The target was a bacterial thioredoxin-like fold domain-containing protein.

Target sequence: MNTGPYSDEKVQRFLQERFIPVRSRCFWDNPTPLMQKYGIKWTPTFLVHDPGGNEHHRFVGYVPSDDLFAQLGLGIGKIFYDTDRMDEAIRQFQTVIDRHPDAGASPEAVFLKGVAEYKHTHDAKALRRAYDTLKAKYPQTEWARRADPYSAIPL

Starting minibinder sequence: NSYLMVLRFIPKKKEKPGNPIIDFFFDPNASEEERQKTADQKKEIAKELGDDFSLEVFEEEIQ

Predicted starting complex, target first:
């Protein structure tokens, strides 16, 4: 159980020396039991779990409200995706895209929607449509680059 | 020593889509600026989730 990526030791030391004089402010040096259990190294951190206690999504840091809501919606979509409820995942990812088109979570939602549609329908054209959408709307994102192989799929 | 606060939002009686449990981990001893951002995010989460979620609060301290 670990947090997402964080800055190296130099950044952590800079923050301790600059913003807080108390050494224990840096959680990864002396994690609490909950921090160890969930792999929390930085705050704020948001986790999205299913009812069985399995984590499906996390994100770190302060984000604008639109980005926060998009991230929470993405997490719910991942619950469906990871539990093989693809029709529900598709709808949830579409909701994220429709409500939060400018949020950082939306390129990932487009990508995962395409993969979920592919898994649900067995039609590879879903992956090509995700690529086309990503290139048209979110071309400068990691998710667009991950979709590059799908460009070869014929419609 | 370090302090950790966790707000845990749990669906009430009825299933919400995916029945998500949402944990928000934050440092109550952070700078005044960070405390304000945390307060703002707490309000936004509560607004988004509405009355369909109950709230549990956990606090951990070391030494």
């Amino acid at each position: 159980m670990n947090t997402g990526p964080y800055s190296d030791e130099k950044v952590q030391r800079f923050l301790q020396e600059r913003f807080i004089p108390v050494r224990s402010r840096c959680f990864w040096d002396n994690p609490t039991p909950l921090m160890q259990k969930y792999g929390i190294k930085w705050t704020p951190t948001f986790l999205v779990h299913d009812p069985g206690g399995n984590e499906h999504h996390r994100f770190v840091g302060y984000v604008p409200s639109d980005d926060l809501f998009a991230q929470l919606g993405l997490g719910i979509g991942k619950i469906f995706y990871d539990t093989d409820r693809m029709d529900e995942a598709i709808r949830q990812f579409q909701t994220v895209i429709d409500r939060h088109p400018d949020a950082g979570a939306s390129p990932e939602a487009v990508f995962l929607k395409g993969v979920a549609e592919y898994k649900h329908t067995h039609d590879a054209k879903a992956l090509r449509r995700a690529y086309d959408t990503l290139k048209a709307k979110y071309p400068q994102t990691e998710w667009a680059r991950r979709a590059d192989p799908y460009s070869a799929i014929p419609l | 020593n370090s302090y950790l606060m966790v707000l845990r939002f749990i669906p009430k009686k009825k299933e919400k889509p995916g029945n998500p449990i949402i944990d928000f981990f934050f440092d109550p001893n952070a700078s005044e600026e960070e405390r304000q951002k945390t307060a703002d995010q707490k309000k936004e989460i509560a607004k988004e989730l509405g009355d369909d979620f109950s709230l549990e609060v956990f606090e951990e301290e070391i030494q």

All structures and all effects on binding described here were computed from a model's assessment of the interface, and none was measured.

The first mutant, A39R, was predicted to bind worse than the starting design, which remained the current lead. Position 39, in the binder's helix, made no persistent contact with the target as either alanine or arginine. The binder nevertheless shifted: its Glu48 gained a salt bridge to target Arg99, while its loop residues Pro17 and Asn19 left target Phe80 and Pro51. The contacts did not show how the arginine caused this movement.

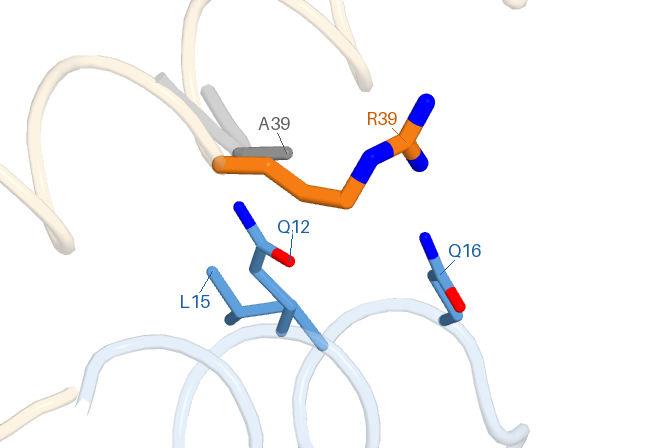
A39R with the old binder laid onto the new pose, showing the old side chain in gray, the new one in orange and target Gln12, Leu15 and Gln16 in blue. Here and below, any dashes link polar atoms that lie close in one sampled model; only those that persist from model to model count as bonds in the text.

Together, D27S and I62V were predicted to destabilize the complex. Binder Asp27, in the loop after the second strand, had rested against target Phe27, whereas serine only grazed target Thr43. In the third strand, Ile62 had lain against target Thr32, and the smaller valine met target Phe27 instead as the binder shifted. Shortening both side chains may have loosened this end of the interface, but their effects could not be separated.

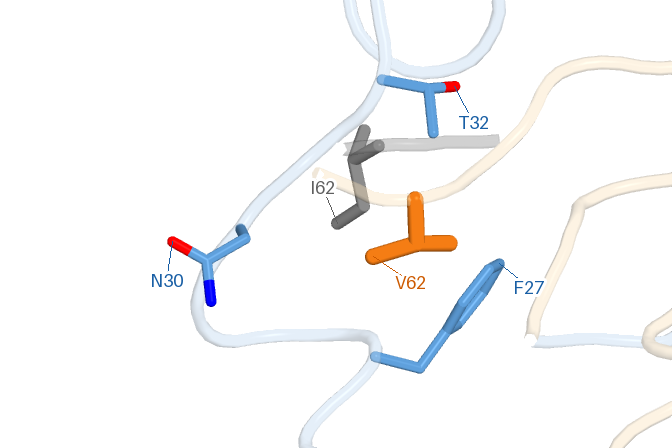
I62V with target Phe27, Asn30 and Thr32, the old binder superimposed on the new pose.

With Y3H, predicted binding was far worse than for the current lead. Tyr3, in the binder's first strand, had only brushed target Phe27, and histidine kept no regular contact. The binder moved, its Pro17 and Asn19 lost their partners, and its Phe25 no longer packed against target Thr45. Such a light direct contact hardly explained the penalty, so the tyrosine may have mattered for the binder's own structure.

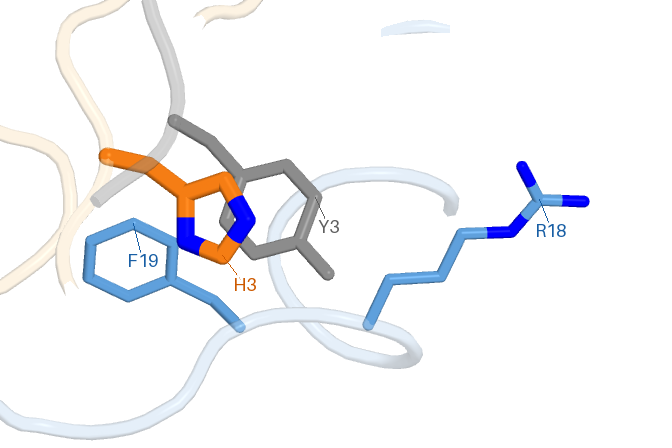
Y3H shown with target Arg18 and Phe19.

The double mutant I21W/E44M was predicted to destabilize the complex severely. In the current lead, Ile21 of the second strand lay against target His49 and shared a backbone hydrogen bond with it, while Glu44 of the helix hydrogen-bonded to target Ser65 and touched target Phe69. The mutant could not be placed reliably on the target, so its contacts were unknown. A bulky indole might have disrupted the strand pairing, although this mutant alone could not assign the loss to either mutation.

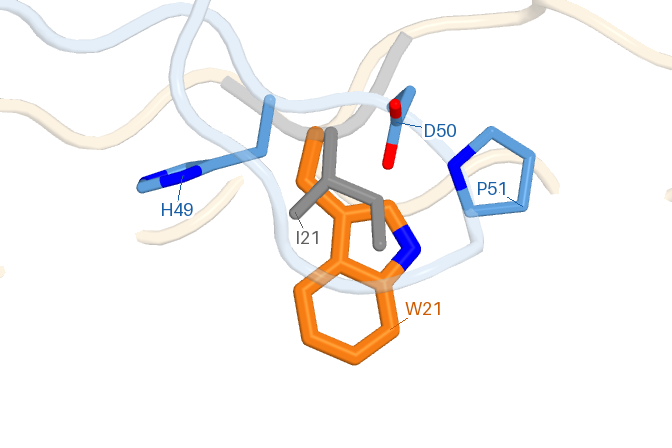
I21W with target His49, Asp50 and Pro51, the mutant laid onto the earlier design's pose.

L4T, in the first strand, was predicted to bind far worse. Threonine still reached target Met35, as leucine had, but the surrounding contacts rearranged. Binder Phe25 exchanged its packing against target Thr45 for Leu34 and Met35, binder Pro17 moved from target Phe80 to Arg85, and binder Asn19 left target Pro51. A short, polar side chain was probably a poorer partner than leucine for the nonpolar methionine.

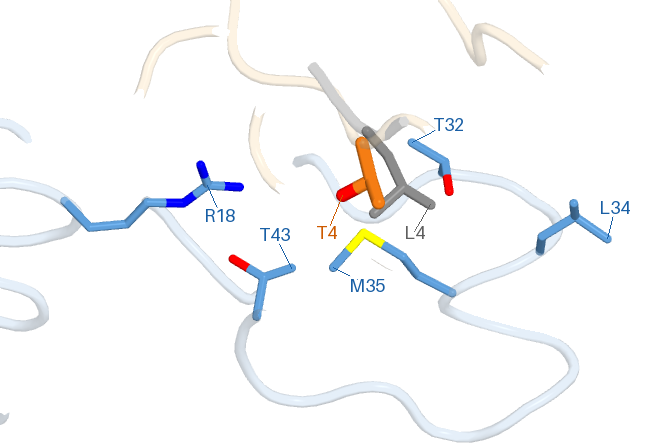
L4T with target Arg18, Thr32, Leu34, Met35 and Thr43.

At the same position, L4V was predicted to destabilize the complex, though less than L4T had. Valine retained leucine's contact with target Met35 and added target Phe27 and Thr32. However, packing against target Phe80, Pro51 and Thr45 was again lost elsewhere. Valine and threonine are similar in shape, both shorter than leucine and branched at the beta carbon, so the comparison suggested that this shape carried a cost and that a hydroxyl group added to it.

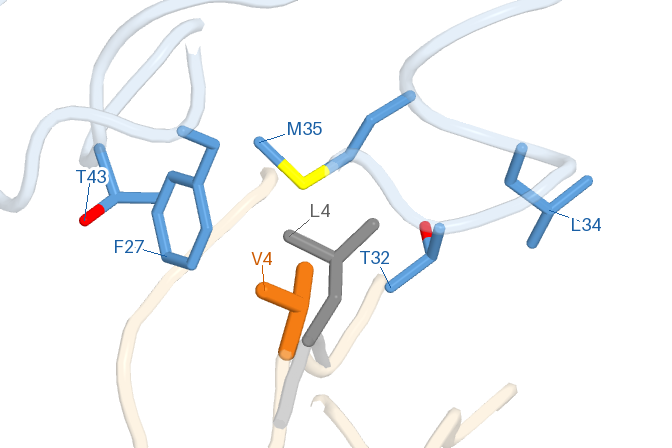
L4V with target Phe27, Thr32, Leu34, Met35 and Thr43.

The I21V mutant was predicted to bind worse. Like isoleucine, valine in the second strand kept both the backbone hydrogen bond and the packing with target His49. Even so, the binder shifted, and the nearby Pro17 and Asn19 came away from target Phe80 and Pro51. The extra carbon of isoleucine may have helped seat the strand and the loop before it, a role not evident from the contacts at position 21 alone.

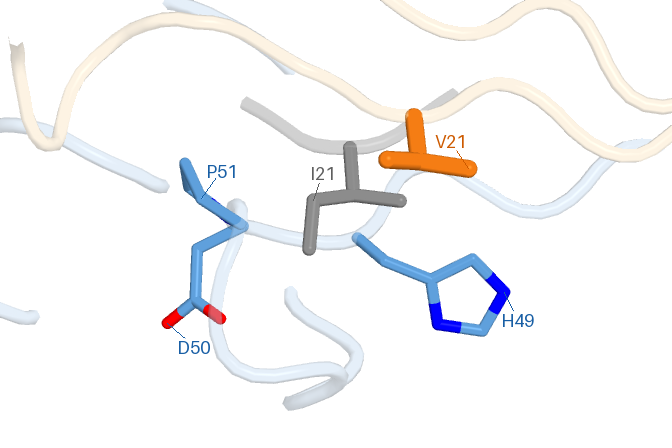
I21V beside target His49, Asp50 and Pro51.

A less stable complex was predicted for V6I. Val6, in the binder's first strand, had been only marginally in reach of target Leu34, and isoleucine made fuller contact with it. Added nonpolar contact is often favorable, but here it came with a shift of the binder. One possible reading was that the larger side chain could be accommodated only at some expense to the overall fit.

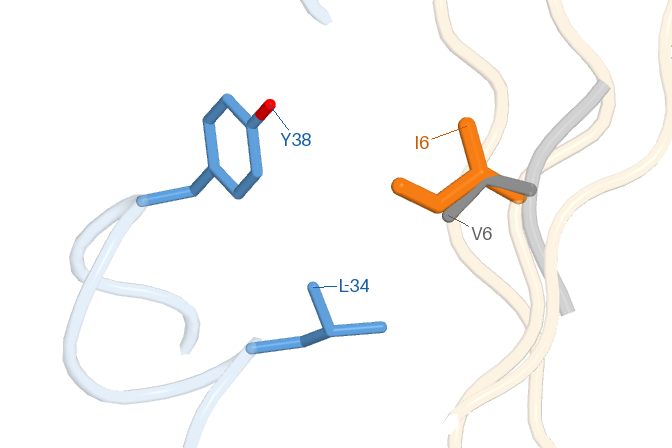
V6I with target Leu34 and Tyr38, the old binder overlaid on the new pose.

Combining I22W with I62H gave a mutant predicted to bind worse, leaving the starting design as the current lead. Ile22, in the second strand, had contacted target Leu72, and Ile62, in the third, target Thr32. The mutant adopted a different pose, with Trp22 among target Phe14, Gly73, Gln92, Thr95, Val96 and Arg99, and His62 against target Gln12. Tryptophan may have been too large for the original site, though the histidine could also have contributed.

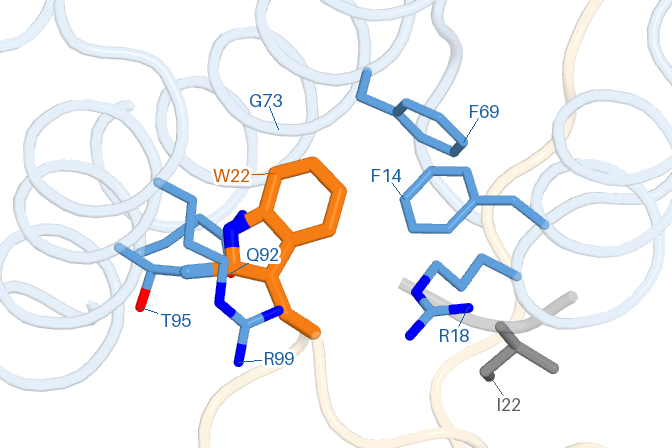
I22W with target Phe14, Arg18, Phe69, Gly73, Gln92, Thr95 and Arg99, the old binder laid onto the new pose.

Q41T was predicted to stabilize the complex, and this mutant became the current lead. Gln41, in the binder's helix, had leaned on target Tyr62 and hydrogen-bonded to the backbone of target Val63. Threonine gave up these contacts and settled against target Phe46, a ring that binder Phe24 and Ile45 had also touched in the starting design. A compact side chain may have let the helix fit this hydrophobic patch better. The accompanying shift also brought binder Leu7, Pro28 and Arg35 against target Val11, Phe14 and Arg18, respectively, so the gain was not necessarily all local.

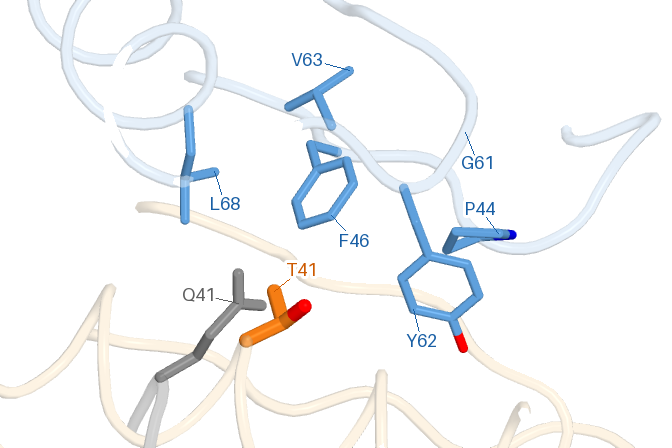
Q41T among target Pro44, Phe46, Gly61, Tyr62, Val63 and Leu68.

Added to the Q41T lead, E32M left predicted binding essentially unchanged and was not carried forward. Glu32, early in the helix, had lain against target Arg18 and formed a salt bridge with it, whereas methionine contacted target Phe19. Elsewhere, binder Leu4 and Phe25 picked up target Leu34. Either the new nonpolar contacts offset the lost charge pair, or this position contributed little in both forms.

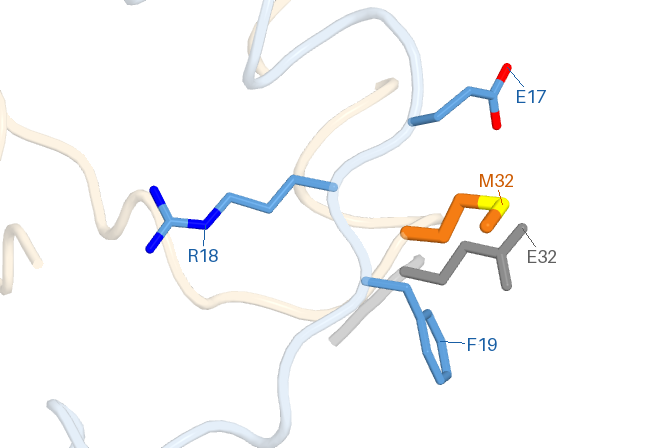
E32M with target Glu17, Arg18 and Phe19.

S31A was predicted to destabilize the complex greatly. Neither serine nor alanine at this loop position had a lasting contact with the target, yet the mutant took up a different pose. Direct contacts therefore offered no explanation. Serine just ahead of a helix often caps it by hydrogen-bonding to exposed backbone amides, and the loss of such a cap could have altered how the binder presented its helix.

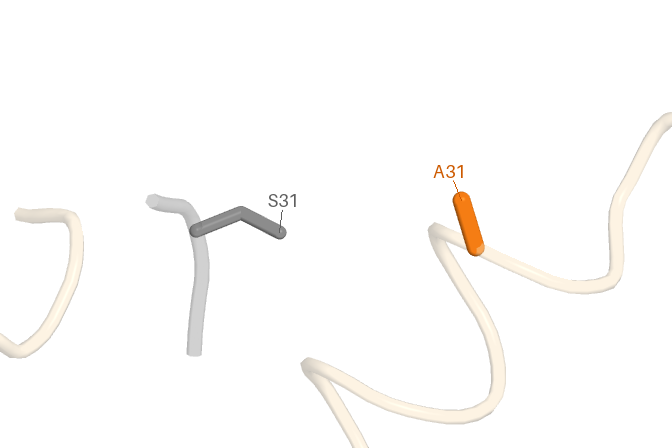
S31A with the old binder laid onto the new pose and no target residue near enough to be drawn.

The mutant carrying K37E and V57F was predicted to bind worse than the current lead. In the helix, position 37 stayed against target Tyr62 despite the charge reversal. In the third strand, Val57 had made a backbone hydrogen bond with target Tyr6 and packed against target Tyr6 and Val11, but phenylalanine held no consistent contact. The binder shifted and lost the contacts of Leu7, Pro28 and Arg35 that had appeared with Q41T. These changes pointed toward the bulky ring, although neither mutation was tested alone.

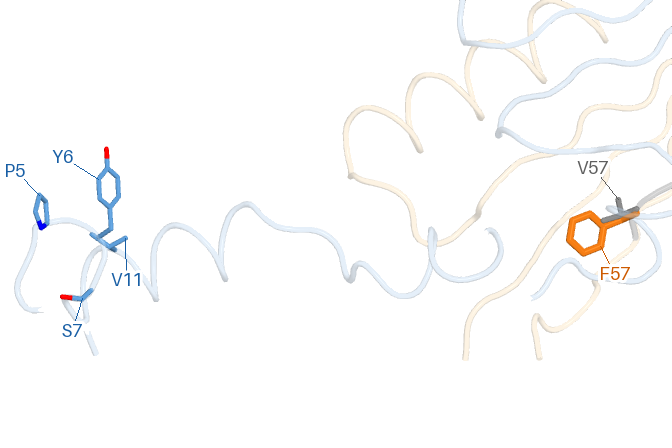
V57F with target Pro5, Tyr6, Ser7 and Val11.

For R8L, the prediction was a far less stable complex. Arg8, in the binder's first strand, had hydrogen-bonded to target Tyr38, which a leucine side chain cannot do. No trustworthy placement of the mutant emerged, so there were no new contacts to compare. The result suggested that arginine's reach and polar tip were important, though its charge or a role in the binder's fold might also have counted.

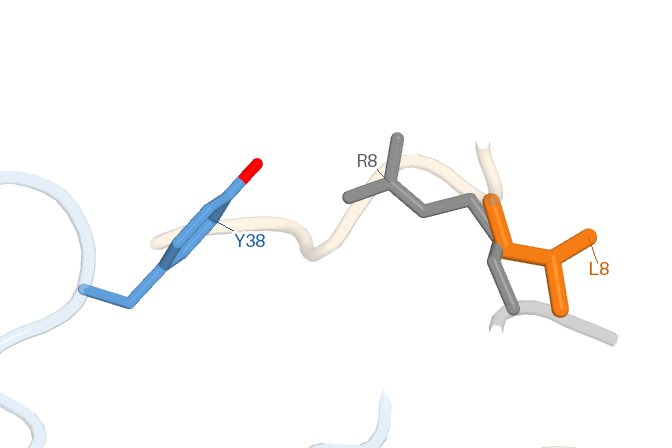
R8L with target Tyr38, the mutant superimposed on the earlier design's pose.

The double mutant T38V/E44M was predicted to bind better and became the current lead, retaining Q41T. Both mutations lay in the helix. Thr38 had hydrogen-bonded to target Tyr62, and valine, with a methyl in place of the hydroxyl, packed against that residue instead. Glu44 had touched target Ser65 and Phe69, by then without its original hydrogen bond, and methionine kept both neighbors while also reaching target Leu68. Binder Phe24 gained contact with target Tyr62, and binder Arg35 left target Arg18 and Phe19. A more hydrophobic helix face plausibly suited this largely nonpolar surface, but neither mutation could be credited alone. The presence of E44M here also made tryptophan the likelier cause of the I21W/E44M result, although the backgrounds differed.

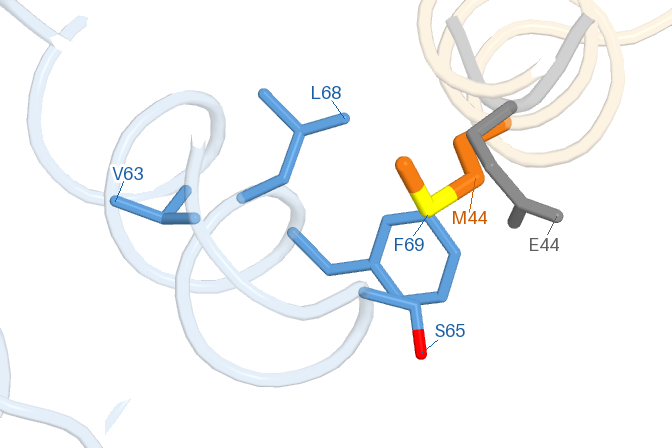
E44M with target Val63, Ser65, Leu68 and Phe69.

A30G was predicted neither to stabilize nor to destabilize the complex appreciably, and it was not retained. This position, in the loop before the helix, had no regular target contact with either residue. The binder shifted, so that its Ile21 replaced Asn19 against target Pro51 and its Leu4 met target Met35, while its Ile22 and Glu34 lost packing against target Val48 and Tyr62. These exchanges appeared roughly to balance.

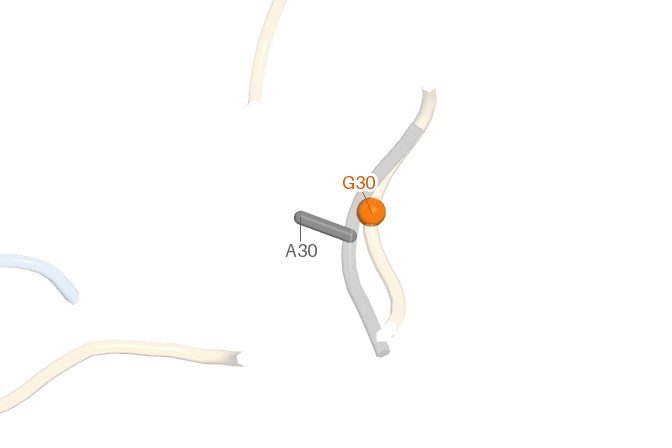
A30G, with no target residue close enough to be drawn.

The best design overall carried T38V, Q41T and E44M. It was predicted to bind far better than the starting design, and its interface was modelled with confidence.

Final sequence: NSYLMVLRFIPKKKEKPGNPIIDFFFDPNASEEERQKVADTKKMIAKELGDDFSLEVFEEEIQ

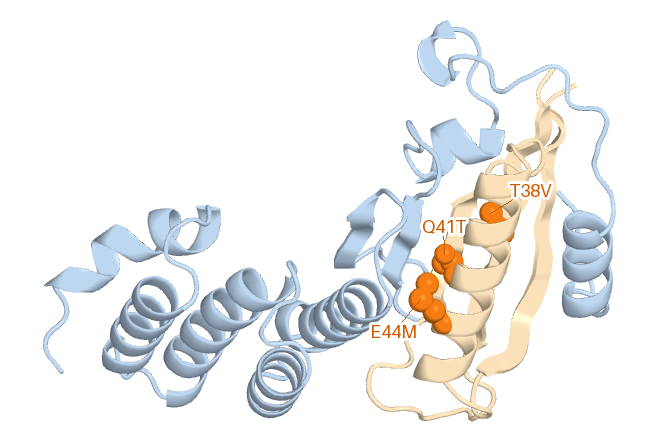
The final complex, with the target in pale blue, the binder in pale orange and the side chains that differ from the start as orange spheres.

Against this target, the predictions favored a binder strand that paired with the target's own, through backbone hydrogen bonds from binder Ile21, Asp23 and Phe25 to target His49, Leu47 and Thr45. Isoleucine was preferred to valine at binder position 21, and the aliphatic Ile22 fitted against target Val48 and Leu72. Aromatic side chains followed, with binder Phe24 against target Pro44, Phe46 and Tyr62, and binder Phe25 against target Tyr38, Ile40, Thr45 and Leu47. Alongside this strand, the predictions favored a mostly nonpolar helix face: compact Val38 and Thr41 against target Tyr62 and Phe46, and larger Met44 and Ile45 over the patch formed by target Leu68, Phe69 and Leu72. At the margins, binder Arg8 supplied a hydrogen bond to target Tyr38, binder Glu60 bonded to target Thr32 and the Leu34 backbone, and binder Pro17, Asn19 and Pro20 covered target Phe80, Pro51 and Ile76.

The predictions disfavored replacing binder Arg8 with leucine, shortening Leu4 and enlarging Val6, as well as the paired mutations that put large aromatic residues at positions 21, 22 or 57 or trimmed positions 27 and 62. They also favored keeping binder Tyr3, Ser31 and Ala39, so having little or no contact with the target did not make a position safe to change.